# Fitting an antibody to a tautomerase surface

The binder, an antibody Fv, covers a patch of helices and loops on a tautomerase from Hyphomicrobiales, where prolines and other nonpolar residues lie among charged side chains. All structures and outcomes here come from computation, and none from experiment.

Target sequence: MPLLKIHTIEGRTSEEISTLLDVLHRAMVDSFGVPEDDRYQILSQHPADHLRALDTGLGFTRTKKFVLVEIVSRPRPRAQKELFYEKACSGLLRACGIGSTDVMFTFVTNSDEDWSFGLGQAQFLTGAL

Starting design: VH: EVQLQQSGAELVRPGALVKLSCKASGFPFKYATLHWVKQRPEQGLEWIGWINIPSGDAIYDPRFRGKASITADTSSNTAYLQLSSLTSEDAAVYYCATDPEGYRGDGGYWGQGTTLTVSA VL: DIQMTQSPSSLFASLGGKVTITCKASQDINNFLAWFQHKPGKGPRLLIHYASTLQPGIPSRFSGSGSGRDYSFSISNLEPEDIATYYCLQYDHYWTFGGGTKLEIK

Structure prediction before any mutation:
């Protein structure tokens, strides 16, 4: 049940955004092995001067196509994360024309008690999930 | 309840090919990951590889590339381990294992094991 | 490739006593470590995952601890049914098992 928060620079059409979100969802399903209907995505578009991303000395240049993907999830092993980075970057290049030097990921790890999907209940604690 | 029911013991000749099966029930197989593990006497447990069943992608320990092939059939809820070019080194008990919760990536449940004997 | 070093390879202990088994990873595995009990003729049984979390139905006399590269597993108040081989598993980057610890009780 990961939550994806996706940050982009302004300028994409609704169709381009829909394709981007679908690519990220497919990558998540294929790398984490979660159900297709585990889909929680928030897209935020920012003025270019409100989203500043350099290269951390790695020697590449970001463009206006830059995408930051924040993943909120219970603990996941390194192999799942590495697969997600690979599959997401491949899909974003093929379907969206976004090169891997424009894609940044970060995980925010939480626990069972940190999720309520509705009804004022923590479904991972009640056993419903 | 979660169950992994493995196929019965196999007796095969060197150089042959064998396909072992692991039938799942009690959890959503089509969303799971499944692992295969080899155990020879006094050799401990060796990870062979895993399959991400939703994508069909399999990843192998380098020692088993070219030896093992892992597949899954969601219509029958069955995973398979195929071993080729069998030698005496392949004689072992083979286990399947899964995390039925889908996120942890550990081996929460295991099959009973399939004994493979390789003899001339 | 992550290597796991499990110690000791075998143990003798007394009923009602306590034993401790250790595993050391070649790199940080971020608590993605499990402990298994294995008896002949059966599949391995998961006891502890994520370094210290007991599986449902596992008695509290089993415990796990550690972080980073260094992990420990203990059984207190040993019972005859605890005779088995115990394995650690790192599952942070694929799977690697420790070499195993054969426990015998006098």
């Amino acid at each position: 049940m990961p939550l994806l928060k996706i940050h982009t620079i302004e300028g994409r059409t609704s169709e381009e955004i829909s394709t981007l979100l679908d690519v990220l969802h497919r990558a998540m399903v294929d790398s984490f092995g979660v159900p297709e209907d585990d889909r929680y995505q928030i897209l935020s578009q920012h003025p270019a001067d409100h989203l500043r991303a350099l290269d951390t000395g790695l020697g590449f240049t970001r463009t206006k196509k830059f995408v930051l993907v924040e993943i909120v999830s219970r603990p996941r092993p390194r192999a799942q994360k590495e697969l997600f980075y690979e599959k997401a970057c491949s899909g974003l290049l093929r379907a969206c024309g976004i090169g891997s030097t424009d894609v940044m990921f970060t995980f925010v790890t939480n626990s069972d008690e940190d999720w309520s999907f509705g009804l004022g209940q923590a479904q991972f604690l009640t056993g419903a999930l | 309840e979660v169950q992994l029911q493995q196929s019965g013991a196999e007796l095969v000749r060197p150089g042959a090919l064998v396909k072992l099966s692991c039938k799942a029930s009690g959890f959503p197989f089509k969303y799971a990951t499944l692992h295969w593990v080899k155990q020879r006497p006094e050799q401990g447990l060796e990870w062979i590889g895993w399959i991400n069943i939703p994508s069909g992608d399999a990843i192998y320990d380098p020692r088993f590339r070219g030896k093992a092939s892992i597949t899954a059939d969601t219509s029958s809820n069955t995973a398979y381990l195929q071993l080729s070019s069998l030698t005496s080194e392949d004689a072992a008990v083979y286990y399947c294992a899964t995390d039925p919760e889908g996120y942890r990536g550990d081996g929460g449940y295991w099959g009973q094991g399939t004994t493979l004997t390789v003899s001339a | 490739d992550i290597q796991m070093t499990q110690s000791p390879s075998s143990l003798f202990a007394s009923l009602g006593g306590k034993v401790t088994i250790t595993c050391k990873a070649s790199q940080d595995i971020n608590n993605f470590l499990a402990w298994f009990q294995h008896k002949p003729g059966k599949g391995p049984r998961l006891l502890i995952h994520y370094a210290s979390t007991l599986q449902p139905g596992i008695p509290s006399r089993f415990s796990g601890s550690g972080s980073g590269r260094d992990y420990s597993f203990s059984i207190s108040n040993l019972e005859p049914e605890d005779i088995a081989t115990y394995y650690c598993l790192q599952y942070d980057h694929y799977w690697t098992f420790g070499g195993g610890t054969k426990l015998e009780i006098k």

Binder residues are marked heavy or light, and numbering runs sequentially along each chain. Each mutant is compared with the reference, the best design so far.

## Mutant 1

Q: Would heavy Tyr103→Leu + light Asp92→Leu bind more weakly than the starting design, or more strongly?

A: Far more weakly, by prediction. Heavy Tyr103, in CDR-H3, rests against target Arg74, while light Asp92, in CDR-L3, hydrogen-bonds to the backbone of target Arg78 and Ala79. The mutant cannot be placed reliably, so its contacts are unknown. The starting design remains the reference.

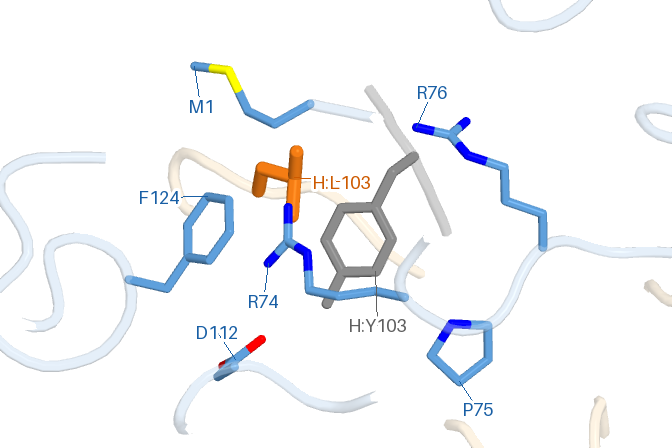
Heavy Tyr103→Leu on the reference pose near target Arg74, Pro75 and Arg76, with the old side chain gray, the new one orange and target residues blue. Dashes in these pictures mark polar contacts in a single prediction; the text counts only contacts that most of the models share.

## Mutant 2

Q: Would you expect heavy Gly102→Ala + heavy Tyr103→Leu + light Asp92→Gly to destabilise the complex?

A: Yes, severe destabilisation is predicted, and the swaps are dropped. The same two contact residues change, along with heavy Gly102, which grazes target Phe32, Gly33 and Arg76. Alanine adds bulk and glycine loosens a backbone, but without a dependable pose neither explanation can be checked.

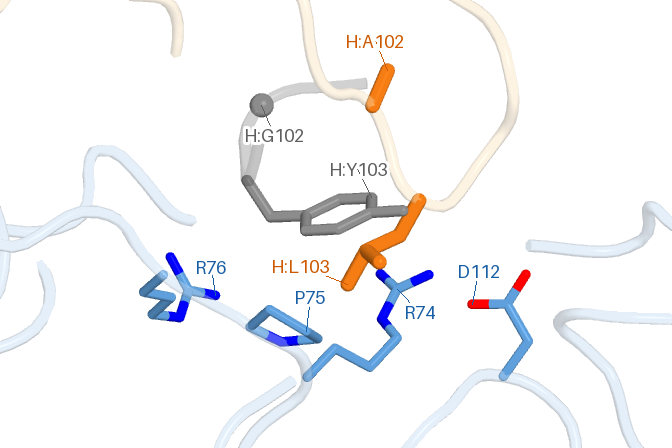
Heavy Tyr103→Leu + heavy Gly102→Ala on the reference pose, with target Arg74, Pro75, Arg76 and Asp112.

## Mutant 3

Q: Does heavy Ser55→Asp + heavy Ile59→Tyr weaken or strengthen the binder's grip?

A: It strengthens the predicted grip, and this mutant becomes the reference. In CDR-H2, heavy Ser55 lies against target Asp30. The new aspartate instead forms a salt bridge with target Lys87, which heavy Asp57 gives up. Heavy Tyr59 brushes target Leu83, whereas isoleucine has no lasting contact.

Elsewhere, heavy Tyr31 gains contact with target Val29 and heavy Pro54 with target Asp30, while light Tyr94 eases off target Ala79. Better charge pairing may contribute, though neither swap is tested alone.

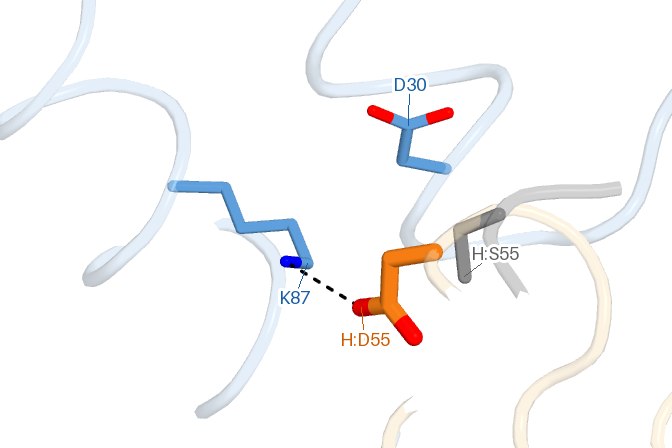
Heavy Ser55→Asp with target Asp30 and Lys87.

## Mutant 4

Q: Would heavy Tyr31→Leu + heavy Leu34→Ile + light Tyr94→Phe bind more weakly than the reference, or more strongly?

A: Stronger binding is predicted, and all three swaps carry forward. In CDR-H1, heavy Leu31 keeps tyrosine's contacts with target Gly33, Val34 and Pro35, but loses target Val29 and a hydrogen bond to the backbone of target Glu36. Heavy position 34 stays off the target, and light position 94 still skims target Ala79. The contacts do not explain the gain.

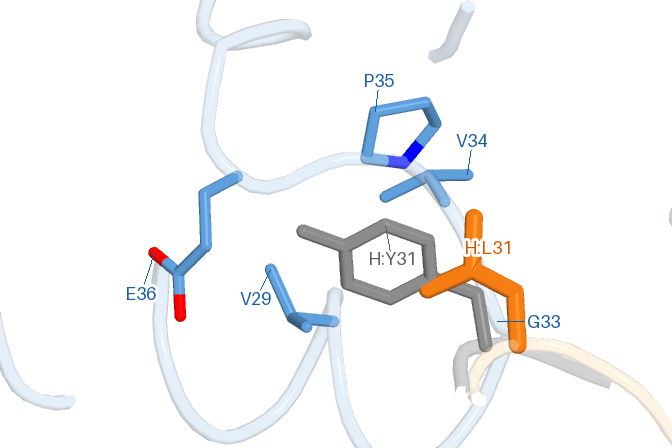
Heavy Tyr31→Leu with target Val29, Gly33, Val34, Pro35 and Glu36.

## Mutant 5

Q: Would you expect light Phe32→Trp + light Tyr91→Asp + light Asp92→Tyr to destabilise the complex?

A: Yes, the modelled complex is much less stable, so the reference stands. Light Phe32, in CDR-L1, covers target Pro75, Arg76 and Pro77. Light Tyr91 grazes that last proline, and light Asp92 holds the adjoining backbone. Larger rings might crowd this stretch, but no trustworthy pose emerges to show it.

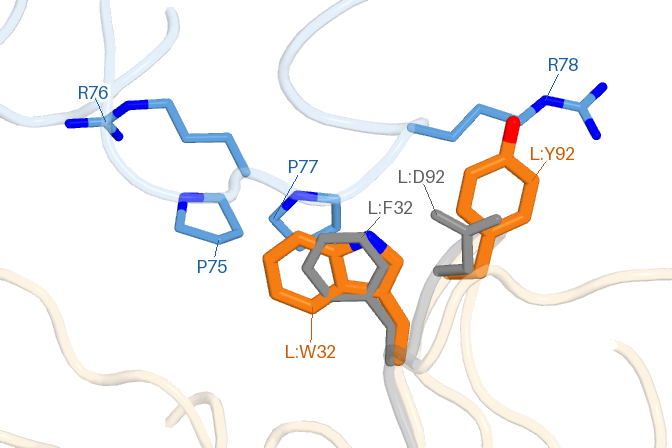
Light Asp92→Tyr + light Phe32→Trp on the reference pose, with target Pro75 through Arg78.

## Mutant 6

Q: Does heavy Arg104→Gly + light Phe32→Leu + light Tyr50→Trp weaken or strengthen the grip?

A: It greatly weakens the computed grip, and nothing is kept. Heavy Arg104 only brushes target Pro77 and Gln80, whereas light Phe32 and light Tyr50, in CDR-L2, both press on target Pro75. Aromatic rings stack well on proline, so reshaping this pair may be costly, although the new contacts are uncertain.

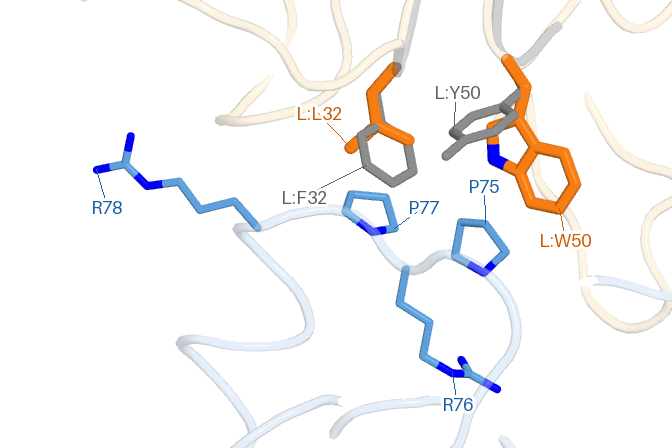
Light Phe32→Leu + light Tyr50→Trp on the reference pose, with target Pro75 through Arg78.

## Mutant 7

Q: Would heavy Asn52→Gln + heavy Tyr103→Leu + light Asp92→Glu bind more weakly or more strongly?

A: Much weaker binding is expected, so the reference holds. All three original residues make hydrogen bonds: heavy Asn52 to the backbone of target Asp30, heavy Tyr103 to target Arg74 and, through its own backbone, Gln80, and light Asp92 to target Arg78 and Ala79. The mutant finds no convincing pose. Lengthening two polar side chains and removing a phenol ring could disrupt these bonds.

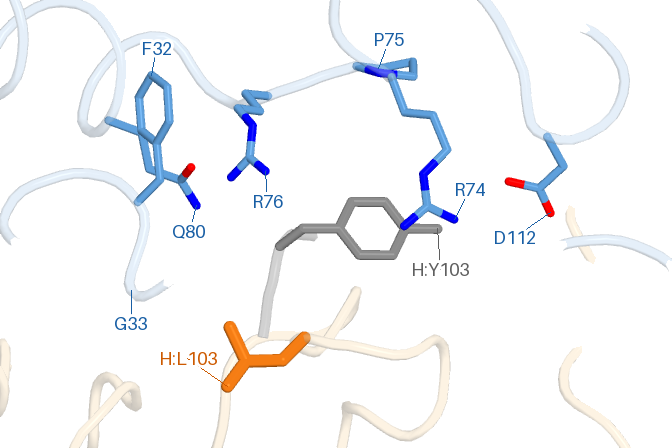
Heavy Tyr103→Leu on the reference pose, with target Arg74, Arg76 and Gln80.

## Mutant 8

Q: Would you expect heavy Gly105→Arg + light Tyr91→Glu to destabilise the complex?

A: Yes, lower stability is predicted, and the pair is set aside. Heavy Gly105 skims target Pro77 and Gln80, while arginine finds no steady partner here. Light position 91 grazes target Pro77 either way. Heavy Tyr103 gains contact with target Pro35 but loses its packing against target Arg74 and its bond to target Gln80, so the cost may be indirect.

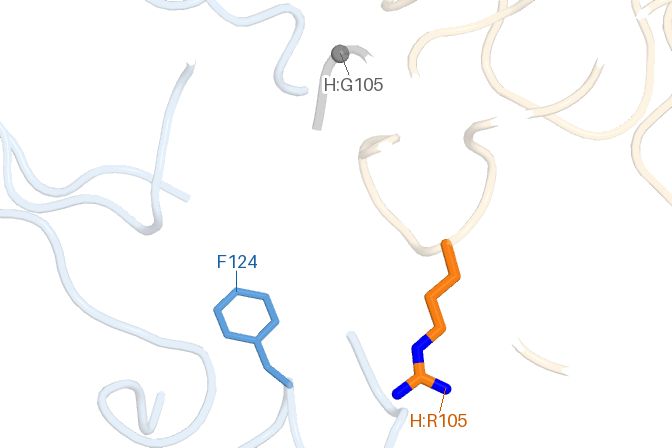
Heavy Gly105→Arg with target Phe124, the old binder laid onto the new pose.

## Mutant 9

Q: Does heavy Tyr103→Glu + light Phe32→Asp weaken or strengthen the grip?

A: It sharply weakens the predicted grip, leaving the reference unchanged. Both rings lie along the target loop from Arg74 to Pro77, and with acids in their place no reliable pose appears. Despite its arginines, this loop may need packing surface more than opposite charge.

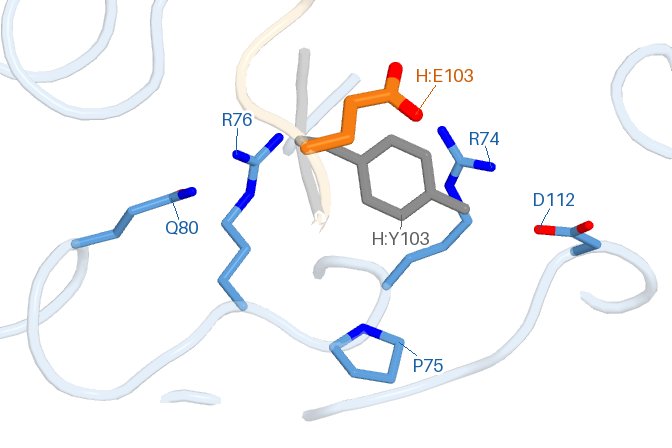
Heavy Tyr103→Glu on the reference pose, with target Arg74, Pro75, Arg76 and Gln80.

## Mutant 10

Q: Would light Tyr50→Phe + light Phe94→Trp bind more weakly or more strongly?

A: More weakly, as modelled, so neither swap stays. Light position 50 still rests on target Pro75, and light position 94 still just reaches target Ala79. These unchanged contacts leave the decline unexplained.

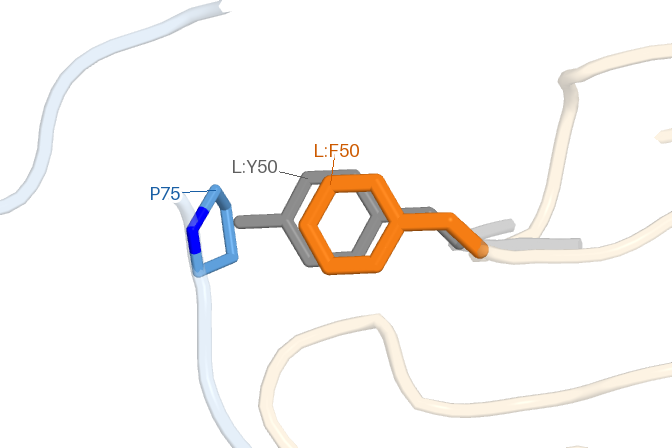
Light Tyr50→Phe with target Pro75.

## Mutant 11

Q: Would you expect heavy Asp57→Tyr + light Phe94→Trp to destabilise the complex?

A: Yes, a large loss of stability is predicted, and the reference stays. Heavy Asp57 and light Phe94 make only glancing contact with target Lys87 and Ala79, respectively, and the mutant's placement is uncertain. Light Trp94 features in both this decline and the previous one, suggesting excess bulk, but losing an acid near the lysine could also matter.

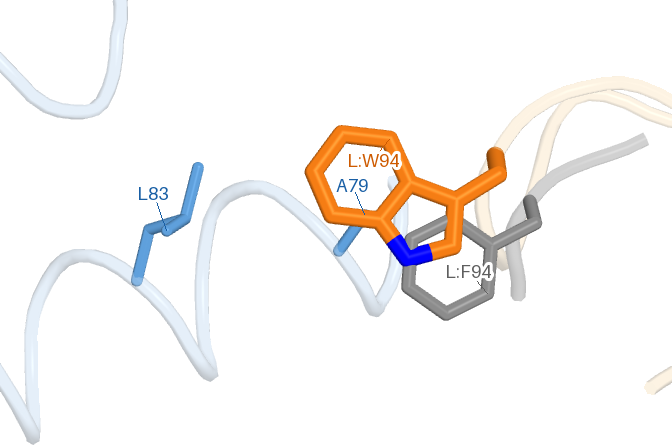
Light Phe94→Trp with target Ala79 and Leu83.

## Mutant 12

Q: Does heavy Leu31→Met + heavy Pro54→Ala + light Tyr50→His weaken or strengthen the grip?

A: The computed grip is far weaker, and the swaps are discarded. Heavy Met31 keeps target Pro35 but loses Gly33 and Val34. Heavy Ala54 lacks proline's contact with target Asp30, and light His50 scarcely reaches target Pro75.

Heavy Asp57 regains its salt bridge with target Lys87, but heavy Asp55 now leans against the like-charged target Asp30. Thinner packing at all three swapped sites is a plausible cause.

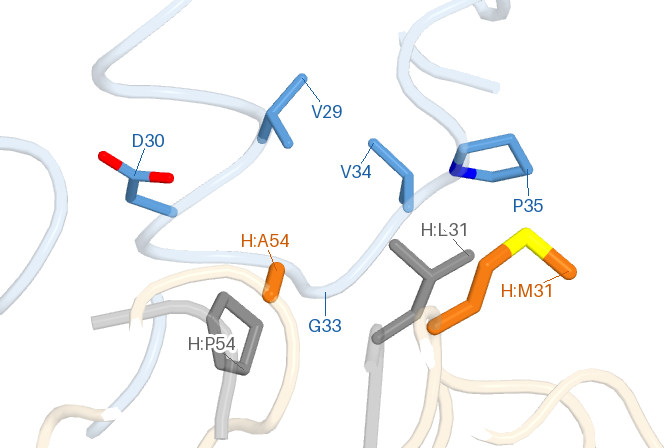
Heavy Leu31→Met + heavy Pro54→Ala with target Asp30, Gly33, Val34 and Pro35.

## Mutant 13

Q: Would light Tyr50→Leu + light Asp92→Asn bind more weakly or more strongly?

A: Probably neither; predicted binding is roughly equal, and the reference is retained. Light Leu50 still covers target Pro75, and light Asn92 preserves the hydrogen bonds to target Arg78 and Ala79. This suggests that neither the ring at the first site nor the charge at the second is essential.

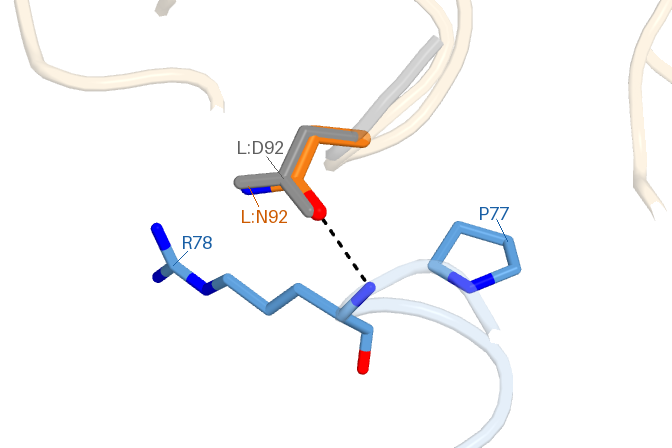
Light Asp92→Asn with target Pro77 and Arg78.

## Mutant 14

Q: Would you expect heavy Asn52→Gly + heavy Gly105→Arg to destabilise the complex?

A: No, the complex is predicted to be far more stable, and both swaps are kept. Heavy Gly52 gives up the hydrogen bond to target Asp30, and the pose shifts. Heavy Arg105 replaces glycine's faint contacts with a salt bridge to target Asp112, despite sitting near the positive target Arg74.

Heavy Asp57 regains its bridge to target Lys87, while heavy Asp55 moves its packing from that lysine to target Asp30. Heavy Leu31 no longer presses on target Val34, nor heavy Tyr103 on target Arg74. The same arginine finds no partner in mutant 8, so its value seems to depend on the accompanying swap.

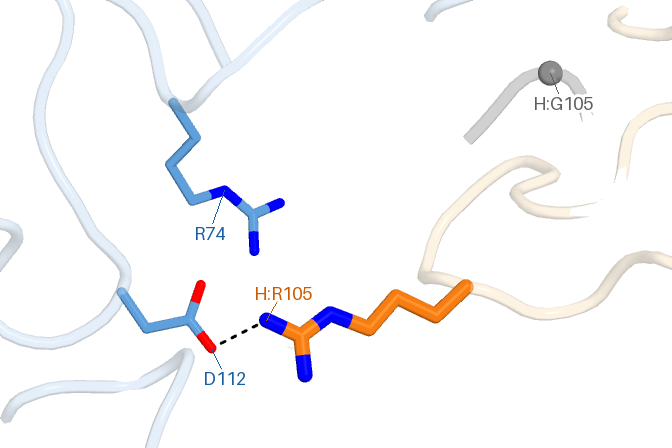
Heavy Gly105→Arg with target Arg74 and Asp112, the old binder laid onto the new pose.

## The resulting design

Mutant 14 is the best overall, with predicted binding far stronger than at the start. It carries heavy Tyr31→Leu + Leu34→Ile + Asn52→Gly + Ser55→Asp + Ile59→Tyr + Gly105→Arg, together with light Tyr94→Phe.

Final sequence: VH: EVQLQQSGAELVRPGALVKLSCKASGFPFKLATIHWVKQRPEQGLEWIGWIGIPDGDAYYDPRFRGKASITADTSSNTAYLQLSSLTSEDAAVYYCATDPEGYRRDGGYWGQGTTLTVSA VL: DIQMTQSPSSLFASLGGKVTITCKASQDINNFLAWFQHKPGKGPRLLIHYASTLQPGIPSRFSGSGSGRDYSFSISNLEPEDIATYYCLQYDHFWTFGGGTKLEIK

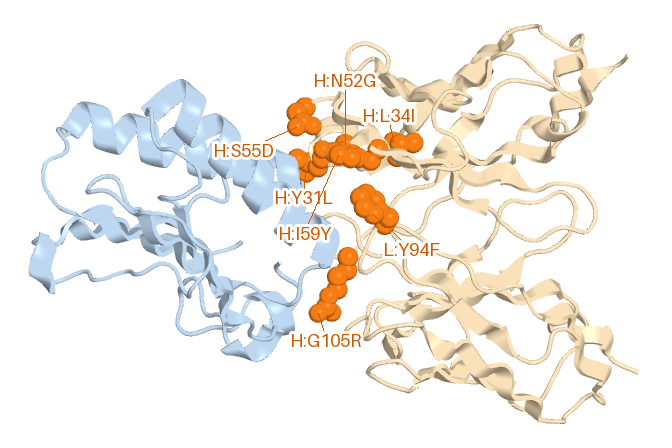
The whole final complex, with the target pale blue, the binder pale orange and side chains that differ from the start as orange spheres.

## What this target wants

On the light chain, the predictions favor Phe32 across target Pro75 to Pro77, tyrosine or leucine at position 50 against target Pro75, and a short polar aspartate or asparagine at position 92 beside the backbone of target Arg78. Light Gln27 and His93 add hydrogen bonds to target Arg78 and Glu82, respectively.

On the heavy chain, they favor acids at positions 55 and 57 facing target Lys87, and Arg105, accompanied by Gly52, reaching target Asp112. Nonpolar surfaces fill out the interface: heavy Leu31 and Tyr103 meet target Pro35, heavy Trp50 meets target Ala79, and heavy Tyr59 meets target Leu83. Heavy Arg104 also lies against target Leu129.

The predictions disfavor combinations that replace heavy Tyr103 or light Phe32, put an acid at light position 91 or tryptophan at light position 94, or change the shape of light residue 92. Because every mutant combines swaps, these preferences for single positions remain inferences.